# A nanobody against a Bradyrhizobium DUF6894 protein

A phenylalanine sits among the aspartates of a helix in our target, the DUF6894 domain-containing protein from Bradyrhizobium. The site also takes in neighbouring strands and an acidic loop. Every structure and binding outcome here is computed, and nothing is measured.

Target: MPRYYFDTSDNEKFVPDDVGVEIASFEDVKREASRAMADFAKDVLPGSVVRTLAIVVRDGGGPVLRVGLRFEIEHAAVR

Starting nanobody: QVQLVESGGGLVQAGGSLKVSCAASGRTIDSYTMAWFRQAPGKEREFVSGIRARDRTAYADSVKGRFTISRDNTKNTVSLQMDSLKPEDTAVYYCAASPIYPSISRRAETYDYWGQGTQVTVSS

Backbone model:
Amino acid sequence: MPRYYFDTSDNEKFVPDDVGVEIASFEDVKREASRAMADFAKDVLPGSVVRTLAIVVRDGGGPVLRVGLRFEIEHAAVR
Amino acid sequence: QVQLVESGGGLVQAGGSLKVSCAASGRTIDSYTMAWFRQAPGKEREFVSGIRARDRTAYADSVKGRFTISRDNTKNTVSLQMDSLKPEDTAVYYCAASPIYPSISRRAETYDYWGQGTQVTVSS
Repeated sequence: MPRYYFDTSDNEKFVPDDVGVEIASFEDVKREASRAMADFAKDVLPGSVVRTLAIVVRDGGGPVLRVGLRFEIEHAAVR
Repeated sequence: QVQLVESGGGLVQAGGSLKVSCAASGRTIDSYTMAWFRQAPGKEREFVSGIRARDRTAYADSVKGRFTISRDNTKNTVSLQMDSLKPEDTAVYYCAASPIYPSISRRAETYDYWGQGTQVTVSS
């Protein structure tokens, strides 16, 4: 099976994947990356005001997919 | 977010077995990569084993075939079964967690949450 590497970014914090995971199809890669982003966001967004997250998936030939999320809490103007 | 507490360490003779456990609270561990690291006196902290999803595991070469990592999502725990123990396995064993979902990192600096450690001593 092809091996894919899931690098993560949380604002300036970058975590390269040095293990990888074997995934049979690119459709499953997209699902795994999306699920990973949802879980990542669930863990880190509570308490945040502005946050930029990314997952970049690589294979033997380099990057093949990027999943990005920008989170922002904006205060209402006036009541 | 998640708090980790290790248990099960102790003294065991070479060739023996021991199981260490890591209890997580605050969040469910099924959204995390969980890992065991160890640190012997005067040595750097080193990767032992990691688990992500139900069937994604990794082991350091020095423990492969002797150690088995597992998790129990209903108890929110991860465990490390250590068989055929050697004196060189003597260390403080640390549980670590990271939200790096699809993979397992062997680098300590990538883990956000750490336990206090549990001592494992293997006598000859």

Numbering is sequential along each chain, without an antibody scheme. All mutations are in the binder, and they are carried forward only when a variant becomes the running best.

## CDR3 between helix and strands

Q: The starting design has no reliable pose from which to read contacts. Do S31T, I100Y, P102I and R107K improve or worsen binding?

A: They greatly improve predicted binding, and this becomes the running best. Binder Y100 lies against target T8, K13 and V15 and hydrogen-bonds to D10, while binder I102 meets target F6, E32, A36 and F40. The other new residues make no steady contact, so this pair probably anchors CDR3.

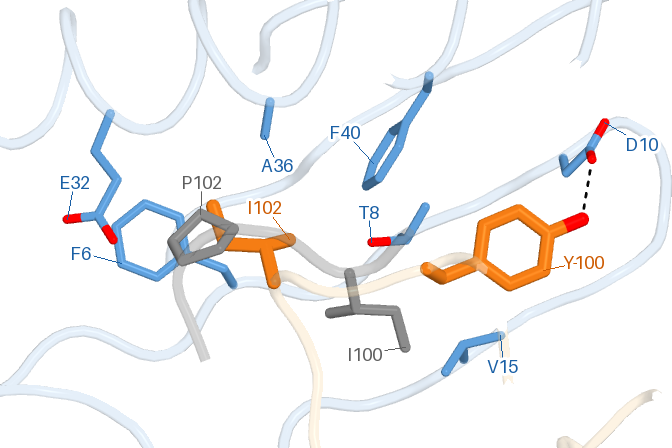
Binder P102I and I100Y near target F6, D10, V15 and F40, with old side chains gray, new ones orange and target residues blue. Throughout, dashed lines are the polar contacts of just the one model drawn; the text goes by what most predictions agree on, which may be fewer bonds.

Q: Is binding impaired by A58D, Y100I, I102F and D112A? Besides that pair, they replace an alanine touching target V19 and an aspartate salt-bridged to target K13.

A: Yes, severely in the prediction, with no dependable pose left. Lost polar bonds or crowding by phenylalanine could each contribute.

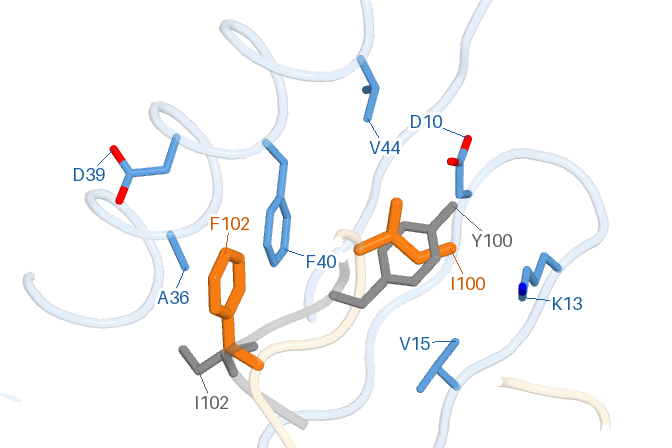
I102F and Y100I, laid onto the earlier pose, near target D10, K13, A36 and F40.

Q: What affinity change is expected for I102T with S103R? The isoleucine meets target F6 and F40; the serine hydrogen-bonds to target T8 and the F6 backbone.

A: A large predicted decrease, and the pose becomes uncertain. Threonine offers less hydrophobic surface, and arginine may be too long for the serine's place.

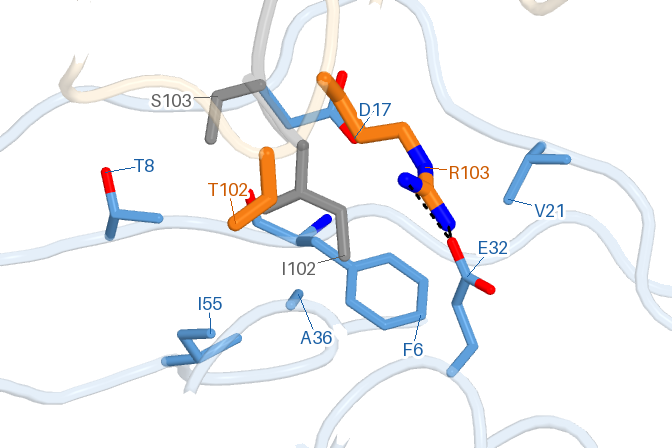
S103R and I102T near target F6, T8, D17 and A36.

Q: Do Y100L and Y101R favour or disfavour binding? The tyrosines hydrogen-bond to target D10 and D39 respectively, and the second also covers A36 and F40.

A: They strongly disfavour modelled binding. Leucine keeps target K13 and V15 and reaches F40, but loses T8 and D10. Arginine's salt bridge to target D39 apparently cannot compensate.

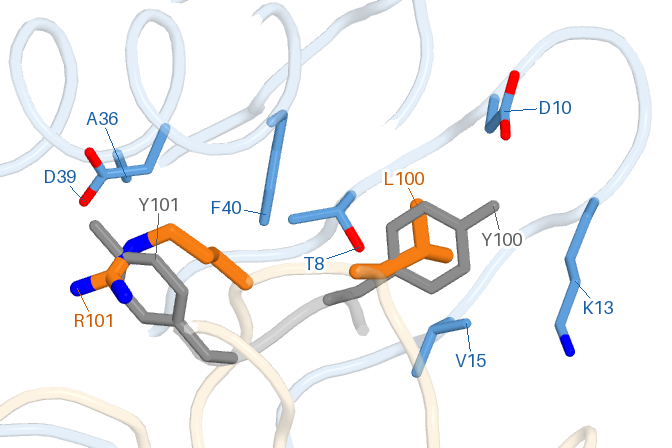
Y100L and Y101R near target D10, V15, D39 and F40.

Q: Does the T57M, Y101F variant bind more or less avidly than the running best? The threonine grazes target V19, and the tyrosine bonds to target D39.

A: About equally, by prediction, so neither mutation is kept. Methionine also only brushes target V19. Phenylalanine preserves the helix packing without the hydrogen bond, suggesting the hydroxyl is dispensable.

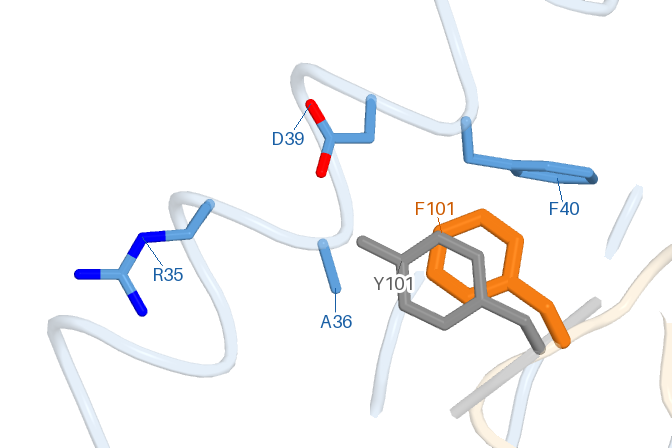
Y101F near target A36, D39 and F40.

## CDR3 along the acidic loop

Q: Binder I102 contacts target F6 and F40, and binder S105 rests on target P16. Do I102V and S105D improve or worsen binding?

A: They sharply worsen predicted binding, leaving no trustworthy pose. Valine may underfill the hydrophobic patch, and aspartate may be repelled by target D17 and D18.

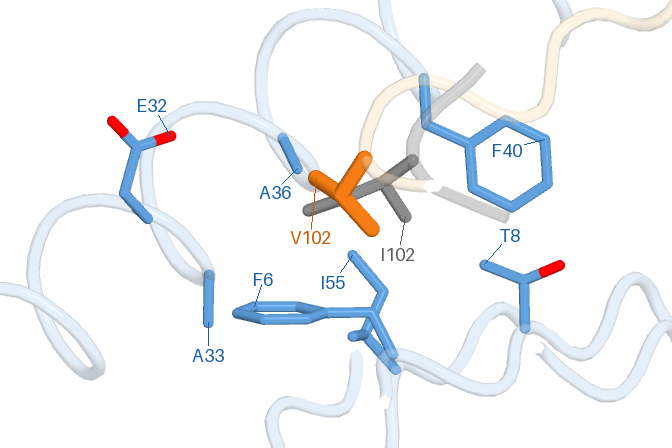
I102V near target F6, A36, F40 and I55.

Q: Is binding impaired by S103H and I104R? The serine bonds to the target strand; the isoleucine touches target V19 and bonds through its backbone to D17 and D18.

A: Yes, heavily in the model, which finds no convincing pose. Bulkier side chains may stop CDR3 from lying close enough for those hydrogen bonds.

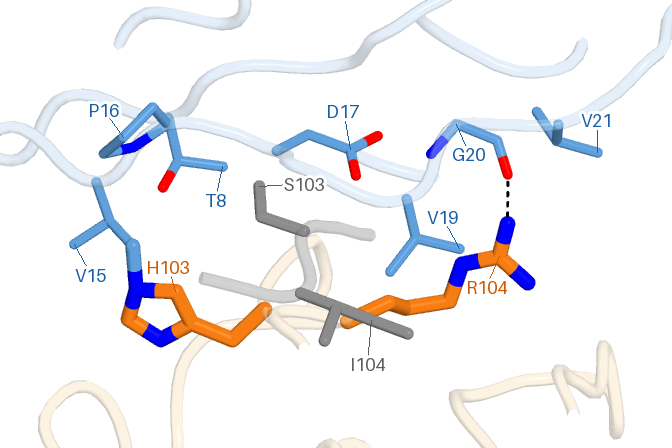
I104R and S103H near target T8, D17 and V19.

Q: What change is expected for Y101T with I104L? The old residues lie on target A36, D39 and F40, and on target V19, respectively.

A: A predicted increase in affinity, giving a new running best. Threonine still touches target A36 and D39, and leucine keeps V19 and the D18 backbone bond. Binder T31 and Y32 now reach the helix, and binder R52 switches from target E32 to D17. The smaller threonine may let CDR1 approach, though neither mutation is tested alone.

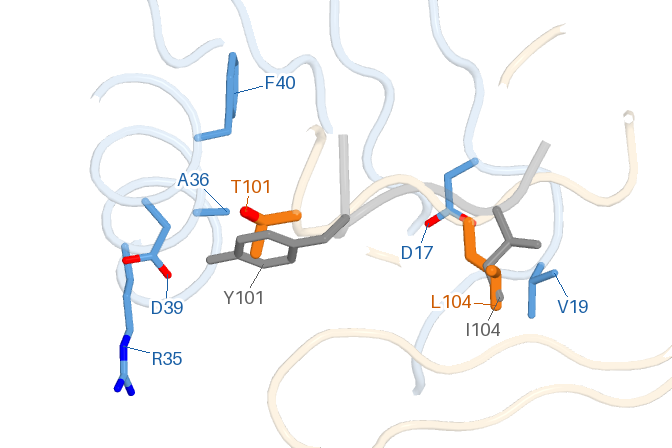
Y101T and I104L near target V19, A36 and D39.

## CDR1 and CDR2 around the CDR3 contacts

Q: Do R52I, P99L, Y100L and I102E favour or disfavour binding? In order, the old residues contact target D17, V44, D10 and F6, among others.

A: They strongly disfavour predicted binding. Position 52 loses steady contact, L99 only skims target F40, and L100 cannot hydrogen-bond to target D10. Binder E102 brings negative charge beside target E32, probably a further cost.

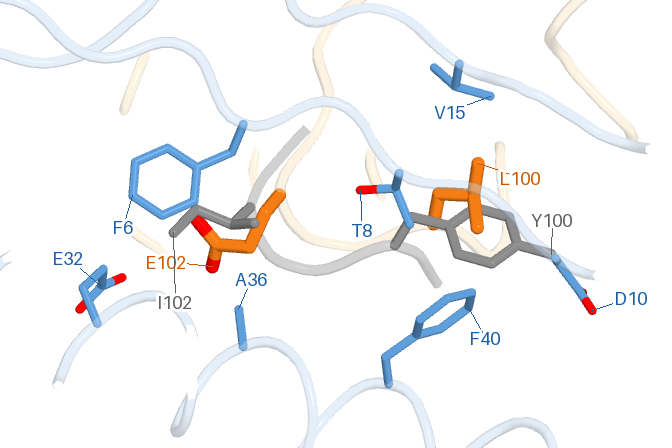
Y100L and I102E near target F6, D10, E32 and F40.

Q: Does the T31D, S103R variant bind more or less avidly? The threonine touches target D39, and the serine bonds to the backbone of target F6 and T8.

A: Far less avidly, the model predicts, and the pose shifts. Aspartate makes no steady contact with the acidic helix. Arginine loses the backbone bonds and approaches target K13, where repulsion is likely.

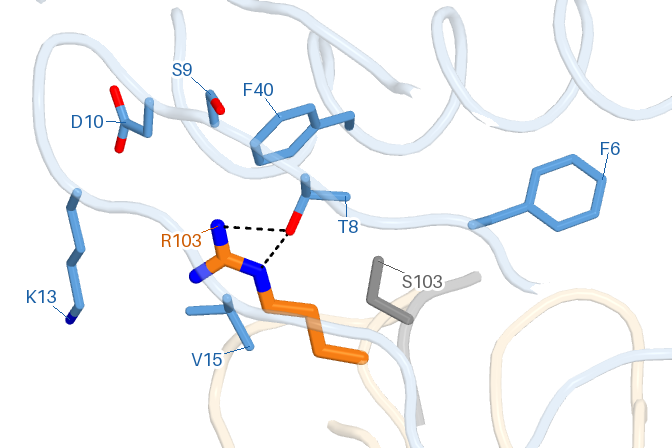
S103R near target F6, T8, K13 and V15.

Q: Do R56K, Y100N, S105F and D112E improve or worsen binding? The old residues form polar bonds with target E32, D10, D18 and K13, respectively.

A: They greatly worsen predicted binding, and no credible pose remains. Two swaps conserve charge but alter reach, while the others remove hydroxyls, so the cause cannot be singled out.

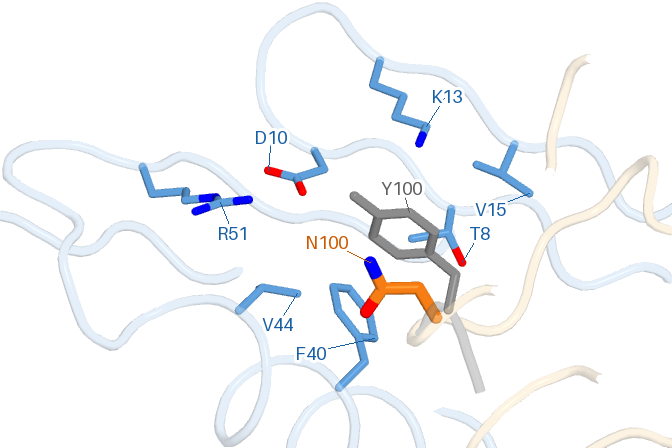
Y100N, laid onto the earlier pose, near target D10, K13, V15 and F40.

Q: Is binding impaired by Y32K and R56M? The tyrosine hydrogen-bonds to target D43; the arginine lies on target V21 and pairs with E32.

A: Yes, predicted binding is weaker. Lysine forms a salt bridge with target D43, while methionine keeps only V21. Binder R54 takes over target E32, but other contacts fade, so new charge pairs seem insufficient.

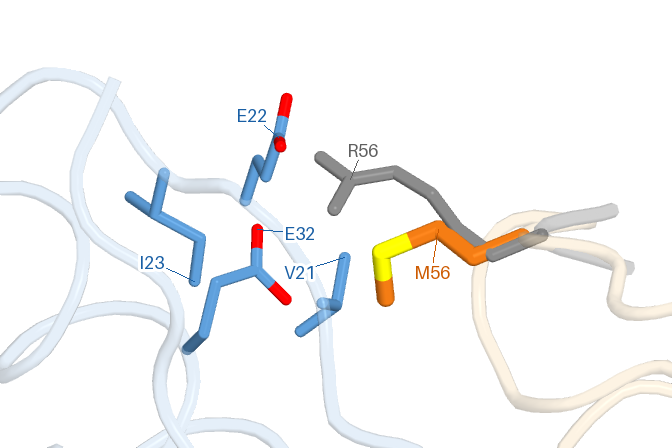
R56M near target V21, I23 and E32.

Q: What change is expected for R56Y, Y100I, I102P and L104I? The old residues engage target E32, D10, F6 and V19, respectively.

A: A large drop in predicted affinity. Each replacement still packs against the target, with proline reaching I55. Yet these positions lose their polar bonds to target E32, D10 and D18, and binder R52 leaves the loop. Packing alone appears inadequate.

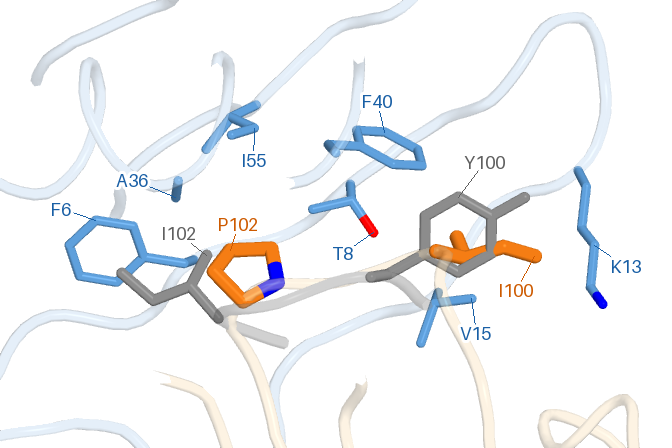
Y100I and I102P near target F6, V15, F40 and I55.

Q: Do R54G and S98L favour or disfavour binding? The arginine pairs with target D39 but sits close to target R35; the serine has no steady contact.

A: They favour modelled binding and become the running best. Glycine makes no steady contact, leucine reaches target V15, and binder T31 and A53 settle on target F40. Binder Y100 leaves target T8 and lies along the helix. Relieved repulsion and added packing are both plausible reasons.

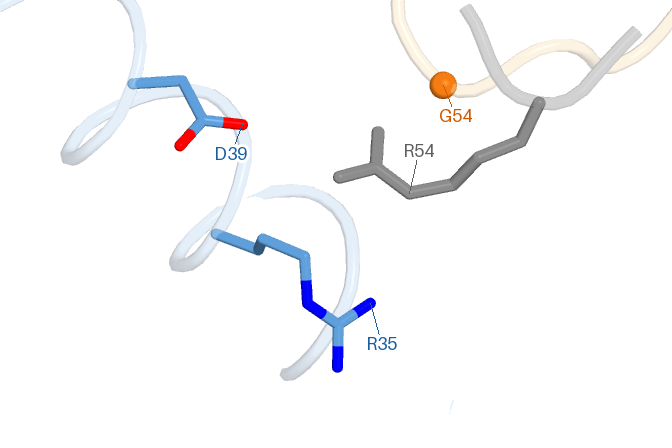
R54G near target R35 and D39.

## The contacts at target D18 and V19

Q: Does the L104K, R106N variant bind more or less avidly? Both old residues touch target V19 and hydrogen-bond to D18.

A: Much less avidly in the prediction, with no settled pose. Despite the nearby acids, lysine may cover the valine poorly, and asparagine lacks arginine's reach.

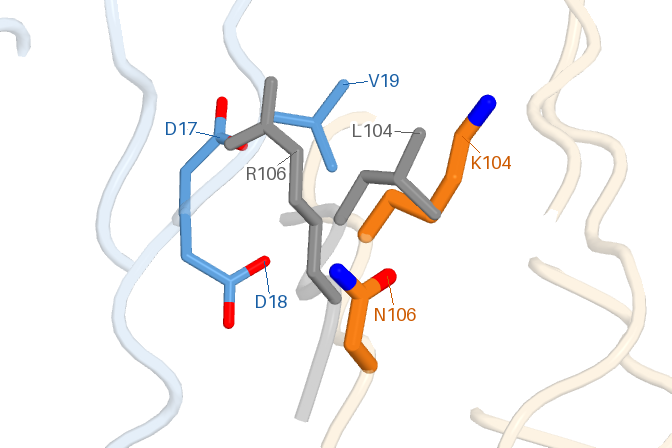
L104K and R106N near target D17, D18 and V19.

Q: Do S105P and R106K improve or worsen binding? The serine hydrogen-bonds to target D18, and the arginine side chain to that residue's backbone.

A: They worsen predicted binding considerably. Proline touches target V15 and lysine still covers V19, but both side-chain hydrogen bonds vanish. Binder T31 and A53 also leave target F40, suggesting that this loop helps position the whole nanobody.

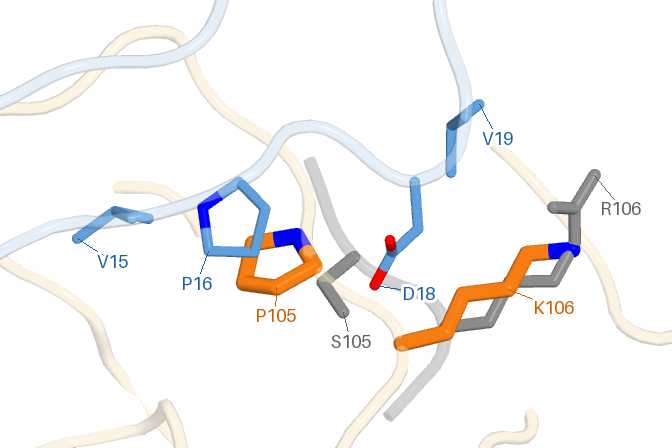
R106K and S105P near target V15, D18 and V19.

## The whole interface

The best design overall carries S31T, R54G, S98L, I100Y, Y101T, P102I, I104L and R107K. It has a confidently modelled interface and is predicted to bind far better than the start.

Final nanobody: QVQLVESGGGLVQAGGSLKVSCAASGRTIDTYTMAWFRQAPGKEREFVSGIRAGDRTAYADSVKGRFTISRDNTKNTVSLQMDSLKPEDTAVYYCAALPYTISLSRKAETYDYWGQGTQVTVSS

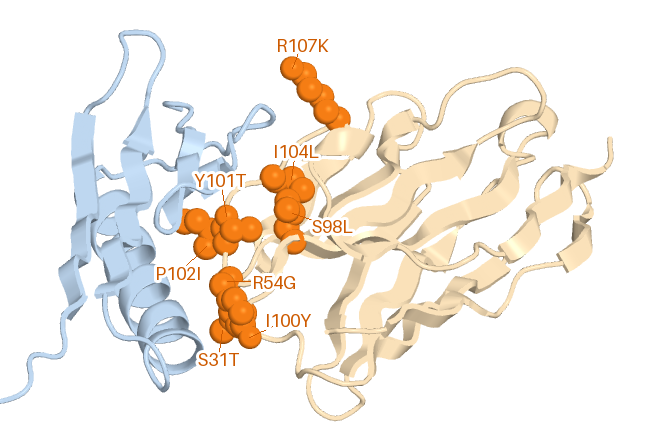
The final complex, with the target pale blue, the binder pale orange and side chains that differ from the start as orange spheres.

Because mutations come in groups, preferences at single positions are inferences. The predictions favour hydrophobic cover for the target's nonpolar residues: binder I102 against F6, A36, F40 and I55, binder Y100 against F40 and V44, and binder leucines 98 and 104 on V15 and V19. Binder position 101 does not need a ring.

They also favour small hydrogen-bonding serines at binder 103 and 105, facing the target strand and D18. Binder arginines 52, 56 and 106 suit target D17, E32 and D18, and binder D112 suits target K13.

The predictions argue against bulk at binder 103, charge at 102 or 104, losing the tyrosine at 100, and like charges side by side. Even on this acidic surface, they favour a close fit over simply adding positive charge.